# Nanobody mutations against an Aquimarina blue-light sensor

The target is a "sensors of blue-light using FAD" protein from Aquimarina, or possibly one domain of it.

Target sequence: MFLTICYISNASEKLTDQDIETLLLDAKVFNNQNNISGILIYSDFTFFQVIEGEYNIIKSLFERIEQDYRHYNILKILEIKSEKKEYHKYNTNFITHNKKKANQELLKVIENNQHIFSQKLHNFIVYQSKSLMSIY

Starting nanobody, numbered sequentially rather than by an antibody scheme: QVQLVESGGGLVQAGGSLRLSCAASGIISSIDLMGWYRQAPGKERELVAGIDLRGGNTYYADSVKGRFTISRDNAKNTVYLQMNSLKPEDTAVYYCAAIKFGIAPTAYWGQGTQVTVSS

Backbone model:
Amino acid sequence: MFLTICYISNASEKLTDQDIETLLLDAKVFNNQNNISGILIYSDFTFFQVIEGEYNIIKSLFERIEQDYRHYNILKILEIKSEKKEYHKYNTNFITHNKKKANQELLKVIENNQHIFSQKLHNFIVYQSKSLMSIY
Amino acid sequence: QVQLVESGGGLVQAGGSLRLSCAASGIISSIDLMGWYRQAPGKERELVAGIDLRGGNTYYADSVKGRFTISRDNAKNTVYLQMNSLKPEDTAVYYCAAIKFGIAPTAYWGQGTQVTVSS
Repeated sequence: MFLTICYISNASEKLTDQDIETLLLDAKVFNNQNNISGILIYSDFTFFQVIEGEYNIIKSLFERIEQDYRHYNILKILEIKSEKKEYHKYNTNFITHNKKKANQELLKVIENNQHIFSQKLHNFIVYQSKSLMSIY
Repeated sequence: QVQLVESGGGLVQAGGSLRLSCAASGIISSIDLMGWYRQAPGKERELVAGIDLRGGNTYYADSVKGRFTISRDNAKNTVYLQMNSLKPEDTAVYYCAAIKFGIAPTAYWGQGTQVTVSS
């Protein structure tokens, strides 16, 4: 049983550029070692993350992500429980991006990484991200 | 800070069994998962089995499912890996790990214990 979670959040203003680079590297290493697929993007004080993996691992990981003081205003966009991975056939890796510029760069990163997601999931994430950014 | 002490590795014939132990000490109240990883020569370290210290749920790699069992003794802060029906492919250094979850999880590692399965 697999779980896919997508969320957006605000990065703590106390994080330095080096803190962000270290955070992204550590997340990439851990997730790849634990069969967690997805993406973590930082842009303009915003985190965007998709995590997919074994149901209980992802559930426990997200509960602690919600408690992590390095970000706030966590908005869960998507939560899908399934018997099959949404990424398994096309994406087995976890990747990270650091885009220091405005949120419009975040949407471009999401659109350019469609190979990470199934077509349905990618279209949904792009649609939801555009809606959220029009409010911001 | 978390310290992990592993034991129970060794040489065993195919089809045999071993039991690994990992005792945790230090600041363990923030640890979310304990588990066993392994690294064979020329390969990356991979998760073998894990146990969620909050809910007690267990996780297994497909390659060991049905043969390996992870368990814990809360009173001793100790995690065990019972390895049955061992295969030569299970030969690796086995590492105990304690993991604090978050956006970027932190792992504390043991020293590793060699498991060698001869044909």

All structures and binding effects here are computed predictions, not measurements.

Trial 1. Tyr59Arg + Ala104Trp. In the starting baseline, the nanobody's CDR2 residue Tyr59 lies against target Glu54, Asn56 and Ile57, and its CDR3 residue Ala104 meets Leu23, Asp26 and Ala27 on a target helix. With these mutations, predicted binding comes out weaker than for the baseline. The variant has no reliable bound structure, so its contacts are unknown. Tryptophan may be too large for the alanine's space, or arginine may replace the tyrosine ring poorly.

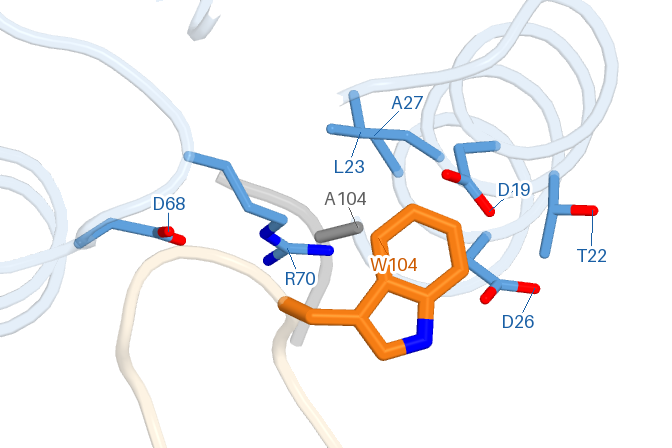
Ala104Trp overlaid on the baseline pose, with the old side chain gray, the new one orange and target residues, including Leu23, Asp26 and Ala27, blue. Only one of the repeated predictions is pictured each time, with dashes for its possible hydrogen bonds; only those that persist from model to model count as bonds in the text.

Trial 2. Asn57Arg + Tyr59Ile. Both CDR2 residues touch target Asn56, and Tyr59 also reaches target Glu54 and Ile57. Incorporating the pair is predicted to reduce affinity, and the baseline stands. The new side chains cannot be placed with confidence. Losing the flat face of Tyr59 is a possible cause shared with trial 1, though each trial includes a second mutation.

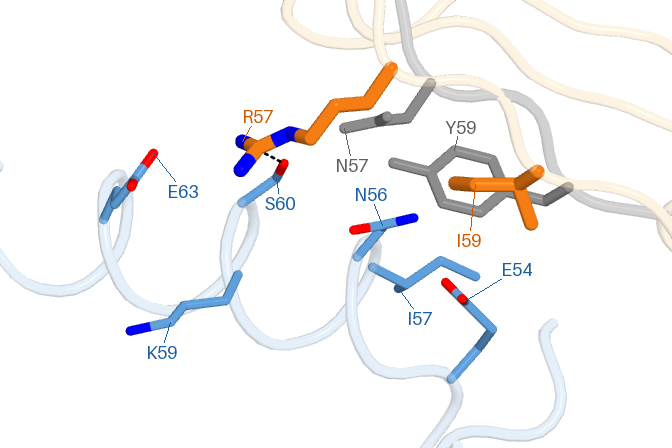
Asn57Arg + Tyr59Ile near target Glu54, Asn56, Ile57 and Lys59.

Trial 3. Leu33Met + Phe101Leu. Leu33 in CDR1 has no consistent target contact, while Phe101 in CDR3 sits among the target's helical residues Phe30, Ser60, Leu61 and Arg64. Against the target, this pair makes for a far better predicted binder and becomes the baseline. Leu101 keeps the same partners, and Met33 still makes no consistent contact. Elsewhere, binder Thr58 gains a backbone hydrogen bond to target Asn56, which Tyr59 stops touching. The smaller leucine may let the nanobody seat better, or methionine may adjust the loops from within; their contributions are not separated.

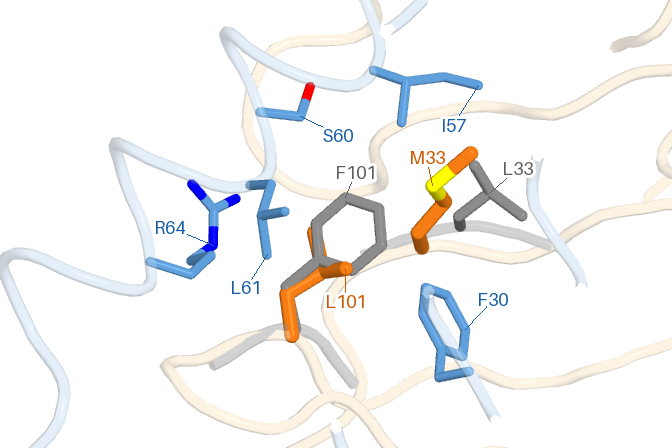
Leu33Met + Phe101Leu with target Phe30, Ser60, Leu61 and Arg64.

Trial 4. Gly102Phe. This CDR3 glycine only grazes target Leu61, Arg64, Ile65 and Asp68. The computed effect of the mutation on binding is strongly negative, and glycine stays. No dependable complex emerges. A glycine already this close to the target probably leaves no room for a ring, and the loop may also need backbone angles that other residues adopt poorly.

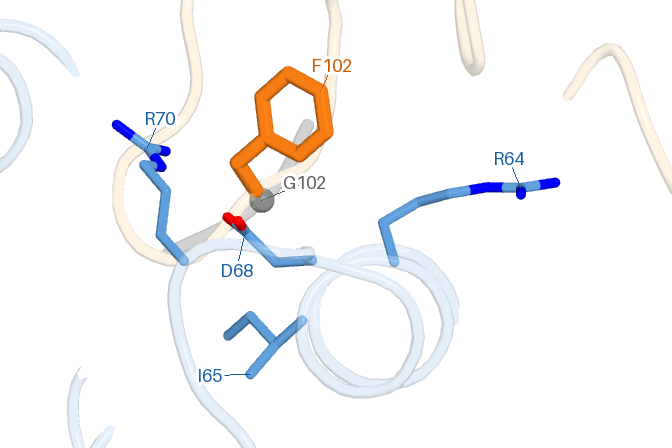
Gly102Phe beside target Arg64, Ile65, Asp68 and Arg70.

Trial 5. Asp52His + Ile99Leu. Asp52 in CDR2 hydrogen-bonds to target Ser60 and forms a salt bridge with Arg64, although it also lies near the target's negatively charged Glu63. Ile99 in CDR3 rests on target Phe30. With both mutations, modelled binding comes out far weaker than for the baseline, and neither is kept. The bound arrangement is uncertain. Histidine is bulkier than aspartate and lacks its negative charge, so loss of the salt bridge is a plausible cause.

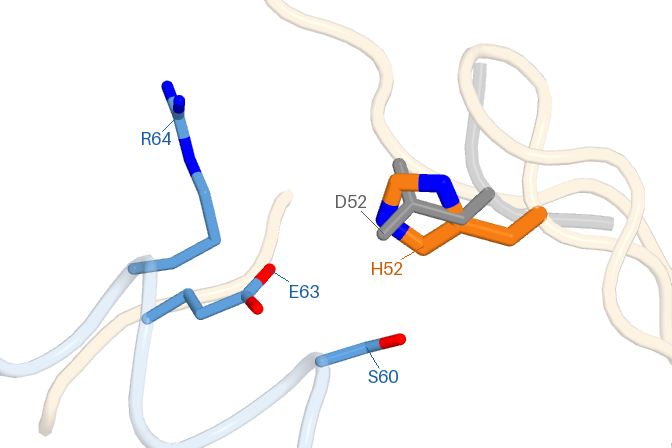
Asp52His with target Ser60, Glu63 and Arg64.

Trial 6. Leu101Val. Leu101 occupies the site formed by target Phe30, Ser60, Leu61 and Arg64. Incorporating valine is expected to reduce affinity sharply, so leucine remains. The model cannot settle on how this variant sits. Valine is shorter and branches next to the backbone, so it may fall short of the hydrophobic surface that leucine reaches.

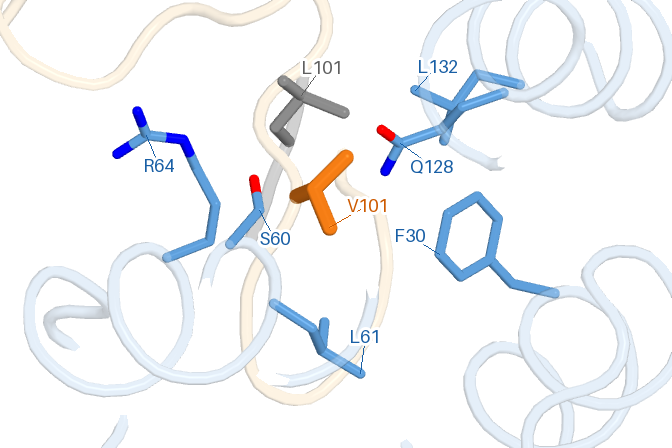
Leu101Val among target Phe30, Ser60, Leu61 and Arg64.

Trial 7. Thr58Val + Ile99Leu. Thr58 in CDR2 makes a backbone hydrogen bond to target Asn56, and Ile99 contacts target Phe30. The pair makes for an essentially unchanged binder in the prediction and is not carried forward. Val58 retains the hydrogen bond, as suits an interaction that needs no side-chain hydroxyl, and Leu99 still lies on Phe30. This apparent tolerance of Leu99 points to Asp52His as the likelier problem in trial 5.

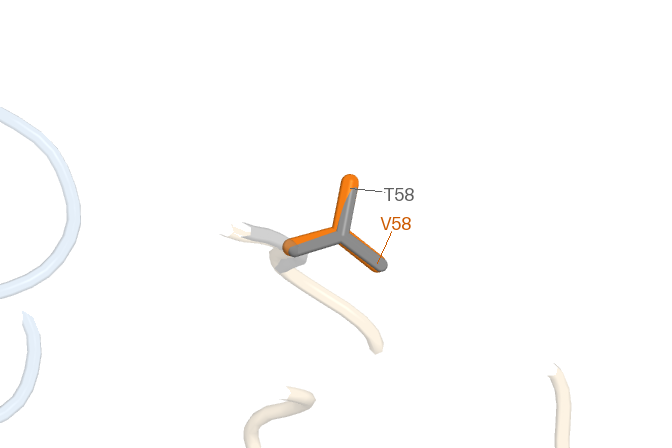
Thr58Val, with no target residue close enough to be drawn.

Trial 8. Arg54Gly + Ile99Thr. Arg54 in CDR2 presses against target Arg64, bringing two positive charges together, while Ile99 touches target Phe30. The predicted effect on binding is positive, and both mutations join the baseline. Gly54 only brushes Arg64, and Thr99 keeps the Phe30 contact. Relief of charge repulsion is a reasonable explanation, but a contribution from the smaller, more polar threonine cannot be excluded.

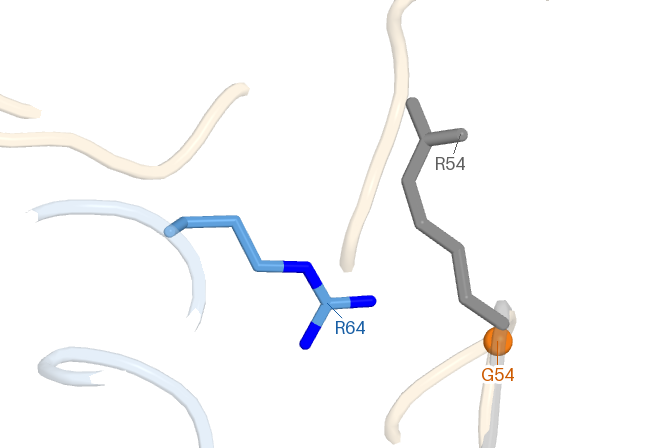
Arg54Gly next to target Arg64.

Trial 9. Asn57Gln + Gly102Arg. Binder Asn57 now has only marginal contact with target Asn56, and Gly102 skims target Leu61, Arg64, Ile65 and Asp68. With these mutations, computed binding comes out much weaker than for the baseline, and both are dropped. There is no trustworthy structure to inspect. Arginine could in principle pair with Asp68, but crowding or loop strain at position 102 would fit both this result and trial 4. The part played by Gln57 is unknown.

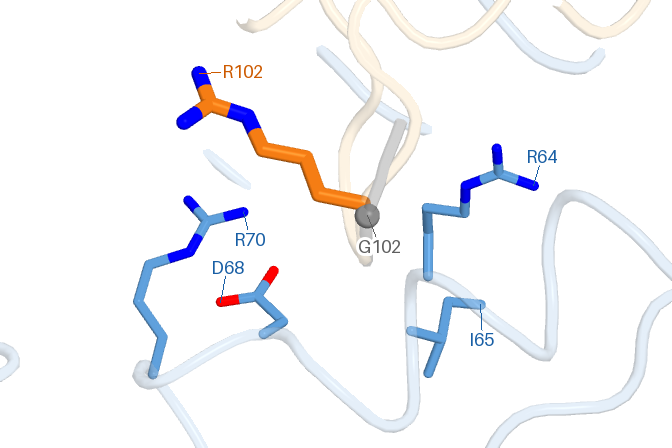
Gly102Arg with target Arg64, Ile65, Asp68 and Arg70.

Trial 10. Ile103Thr. Ile103 in CDR3 nestles against target Leu23, Phe47, Asp68 and His71 and makes a backbone hydrogen bond to Asp68. Incorporating threonine is predicted to reduce affinity greatly, so isoleucine is retained. The variant's contacts cannot be assigned. Threonine keeps the branched shape but is shorter and carries a hydroxyl, which probably suits the nonpolar surface of Leu23 and Phe47 poorly. The same substitution is accommodated at position 99, suggesting that position 103 depends more on hydrophobic burial.

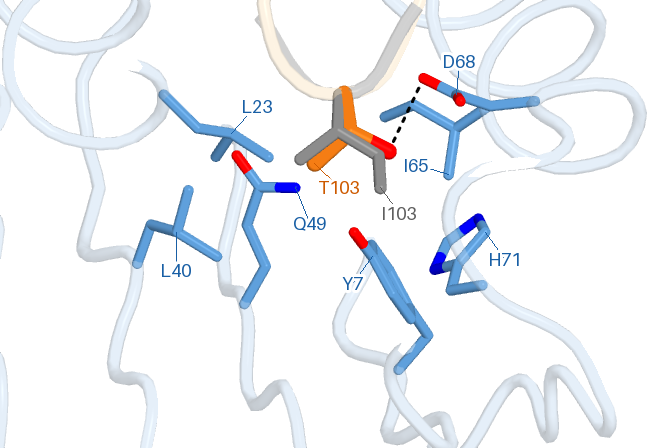
Ile103Thr among target Tyr7, Leu23, Leu40, Asp68 and His71.

Trial 11. Pro105Leu + Thr106Ile. In CDR3, Pro105 lies against target Phe30, and Thr106 just reaches target Asp26. Against the target, the pair makes for a far worse modelled binder and is set aside. No well-defined binding mode results. Proline both restricts the backbone and offers a compact ring to an aromatic neighbour, and either role may be lost here, although Ile106 could also contribute.

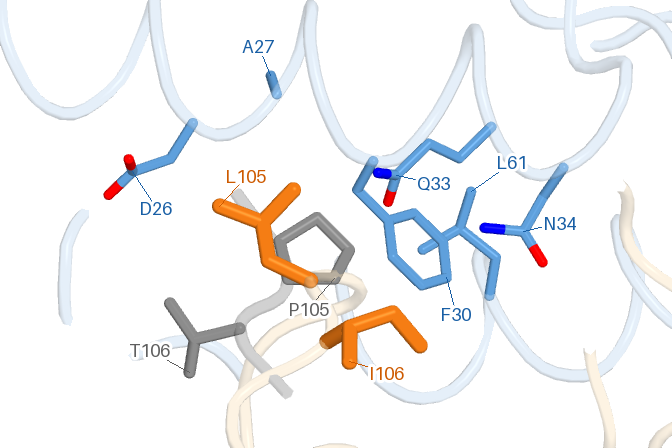
Pro105Leu + Thr106Ile overlaid on the baseline pose, near target Asp26, Ala27 and Phe30.

Trial 12. Thr58Ser + Tyr59Asp. Thr58 has its backbone hydrogen bond to target Asn56, and Tyr59 covers target Glu54 and Ile57. The expected effect on binding is strongly negative, leaving the baseline unchanged. The complex is too uncertain to show new contacts. Since position 58 appears to accept valine, suspicion falls on Asp59, which removes the aromatic ring and could put a negative charge beside Glu54.

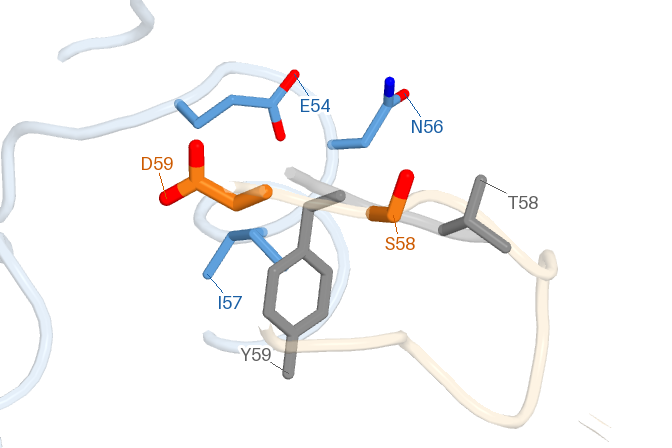
Thr58Ser + Tyr59Asp with target Glu54, Asn56 and Ile57.

Trial 13. Leu101Ile. The baseline leucine contacts target Phe30, Ser60, Leu61 and Arg64. With isoleucine, predicted binding comes out far weaker than for the baseline, and leucine stays. The variant finds no convincing placement. These side chains have the same size and similar hydrophobicity, so shape is the likely issue. Isoleucine, like valine in trial 6, branches at the beta carbon, which may crowd the loop backbone or fill the site badly.

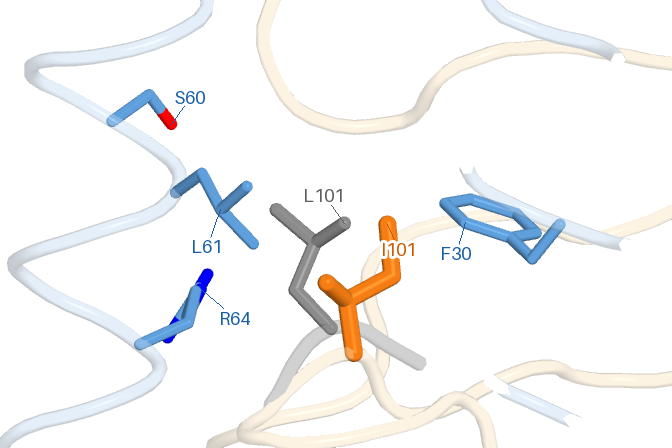
Leu101Ile with target Phe30, Ser60, Leu61 and Arg64.

Trial 14. Tyr59Leu + Gly102Arg. Tyr59 rests on target Glu54 and Ile57, while Gly102 lightly touches target Leu61, Arg64, Ile65 and Asp68. Incorporating both is computed to reduce affinity severely, and neither is adopted. The bound geometry is unresolved. Every variant lacking Gly102 fares much worse, so that mutation may be sufficient, and little can be concluded about Leu59.

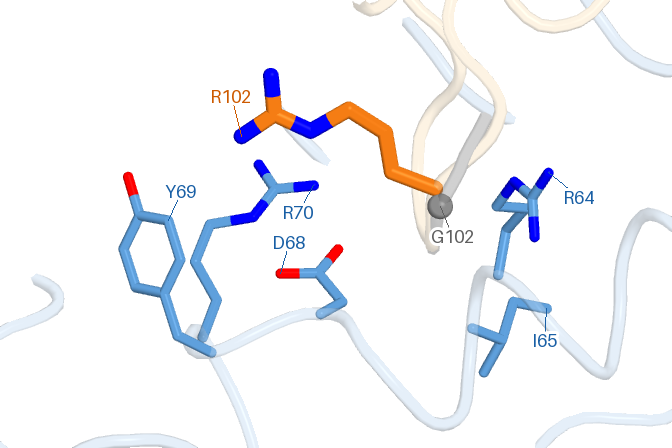
Gly102Arg near target Arg64, Ile65, Asp68, Tyr69 and Arg70.

Trial 15. Gly55Ser. Gly55 in CDR2 has no persistent contact with the target. The mutation makes for a better predicted binder and enters the baseline. Ser55 has no persistent contact either, but the interface shifts elsewhere. Framework Leu47 gains a backbone-to-backbone hydrogen bond with target Gln33, Tyr59 regains target Asn56, and Ala104 loses its packing against target Asp26. Contacts at position 55 do not explain the gain; serine may favor a CDR2 conformation that seats the nanobody differently.

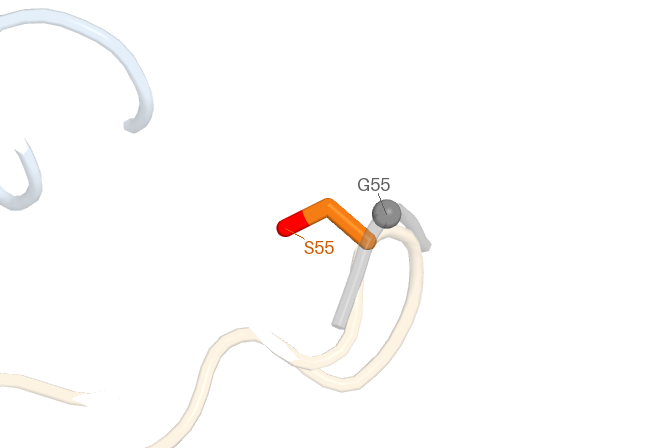
Gly55Ser, with no target residue near enough to be shown.

Trial 16. Pro105Leu. Pro105 sits against target Phe30, and this time the neighbouring Thr106 is unchanged. The modelled effect on binding is strongly negative, so proline is kept. No reliable contacts can be read for the leucine. This mutation alone could account for trial 11, probably through lost loop rigidity or a poorer fit against Phe30.

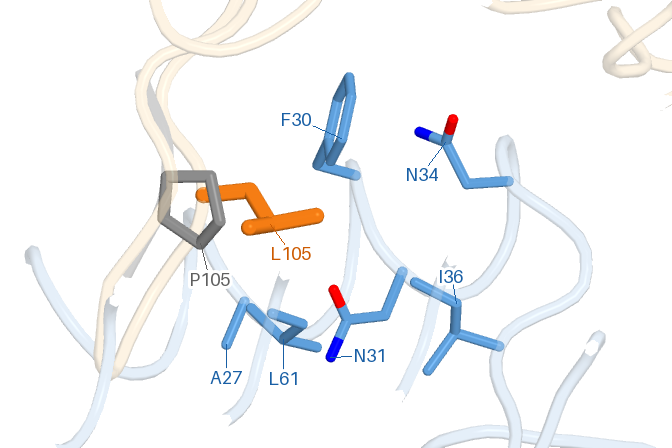
Pro105Leu near target Ala27, Phe30, Asn31 and Asn34.

The best design overall is the baseline from trial 15, carrying Leu33Met + Arg54Gly + Gly55Ser + Ile99Thr + Phe101Leu. It is predicted to bind far better than the starting nanobody, and its interface is modelled with confidence.

Final sequence: QVQLVESGGGLVQAGGSLRLSCAASGIISSIDMMGWYRQAPGKERELVAGIDLGSGNTYYADSVKGRFTISRDNAKNTVYLQMNSLKPEDTAVYYCAATKLGIAPTAYWGQGTQVTVSS

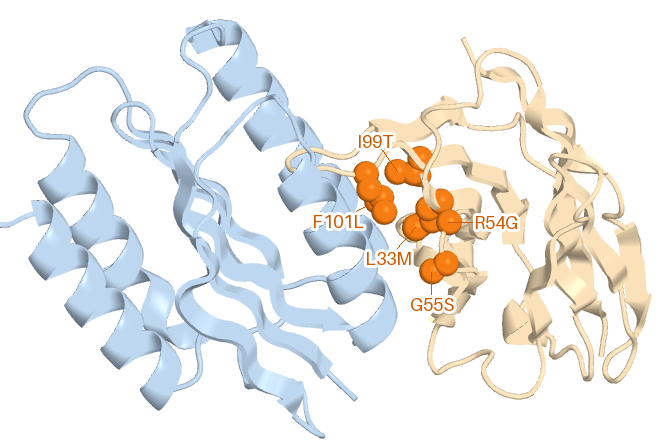
The whole final complex, with the target pale blue, the nanobody pale orange and the side chains that differ from the start as orange spheres.

For this target, the predictions favor a closely fitted, mostly hydrophobic CDR3. Binder Thr99, Leu101 and Pro105 gather around target Phe30, joined in the final model by Met33 from CDR1. Single mutations give the firmest preferences: leucine over valine or isoleucine at 101, glycine over a bulky ring at 102, isoleucine over polar threonine at 103, and proline over leucine at 105. Ala104, which ends up against target Leu23 and Ala27 with a backbone hydrogen bond to Arg70, is probably best kept small. Position 99 appears more permissive.

Around that core, the predictions favor acidic partners for target Arg64, supplied by binder Asp32 and Asp52, and no competing positive charge at binder position 54. They also favor serine at 55 and tyrosine at 59, although the evidence for positions 52, 54 and 59 comes only from paired mutations. Binder Thr58 bonds to target Asn56 through the backbone, while framework Tyr37 and Leu47, both untested, hold the target's Gln33 and Asn34 region. The changes to avoid are added bulk at 102, beta branching at 101, a smaller polar residue at 103, loss of Pro105 and, more tentatively, like charges facing target Arg64 or Glu54.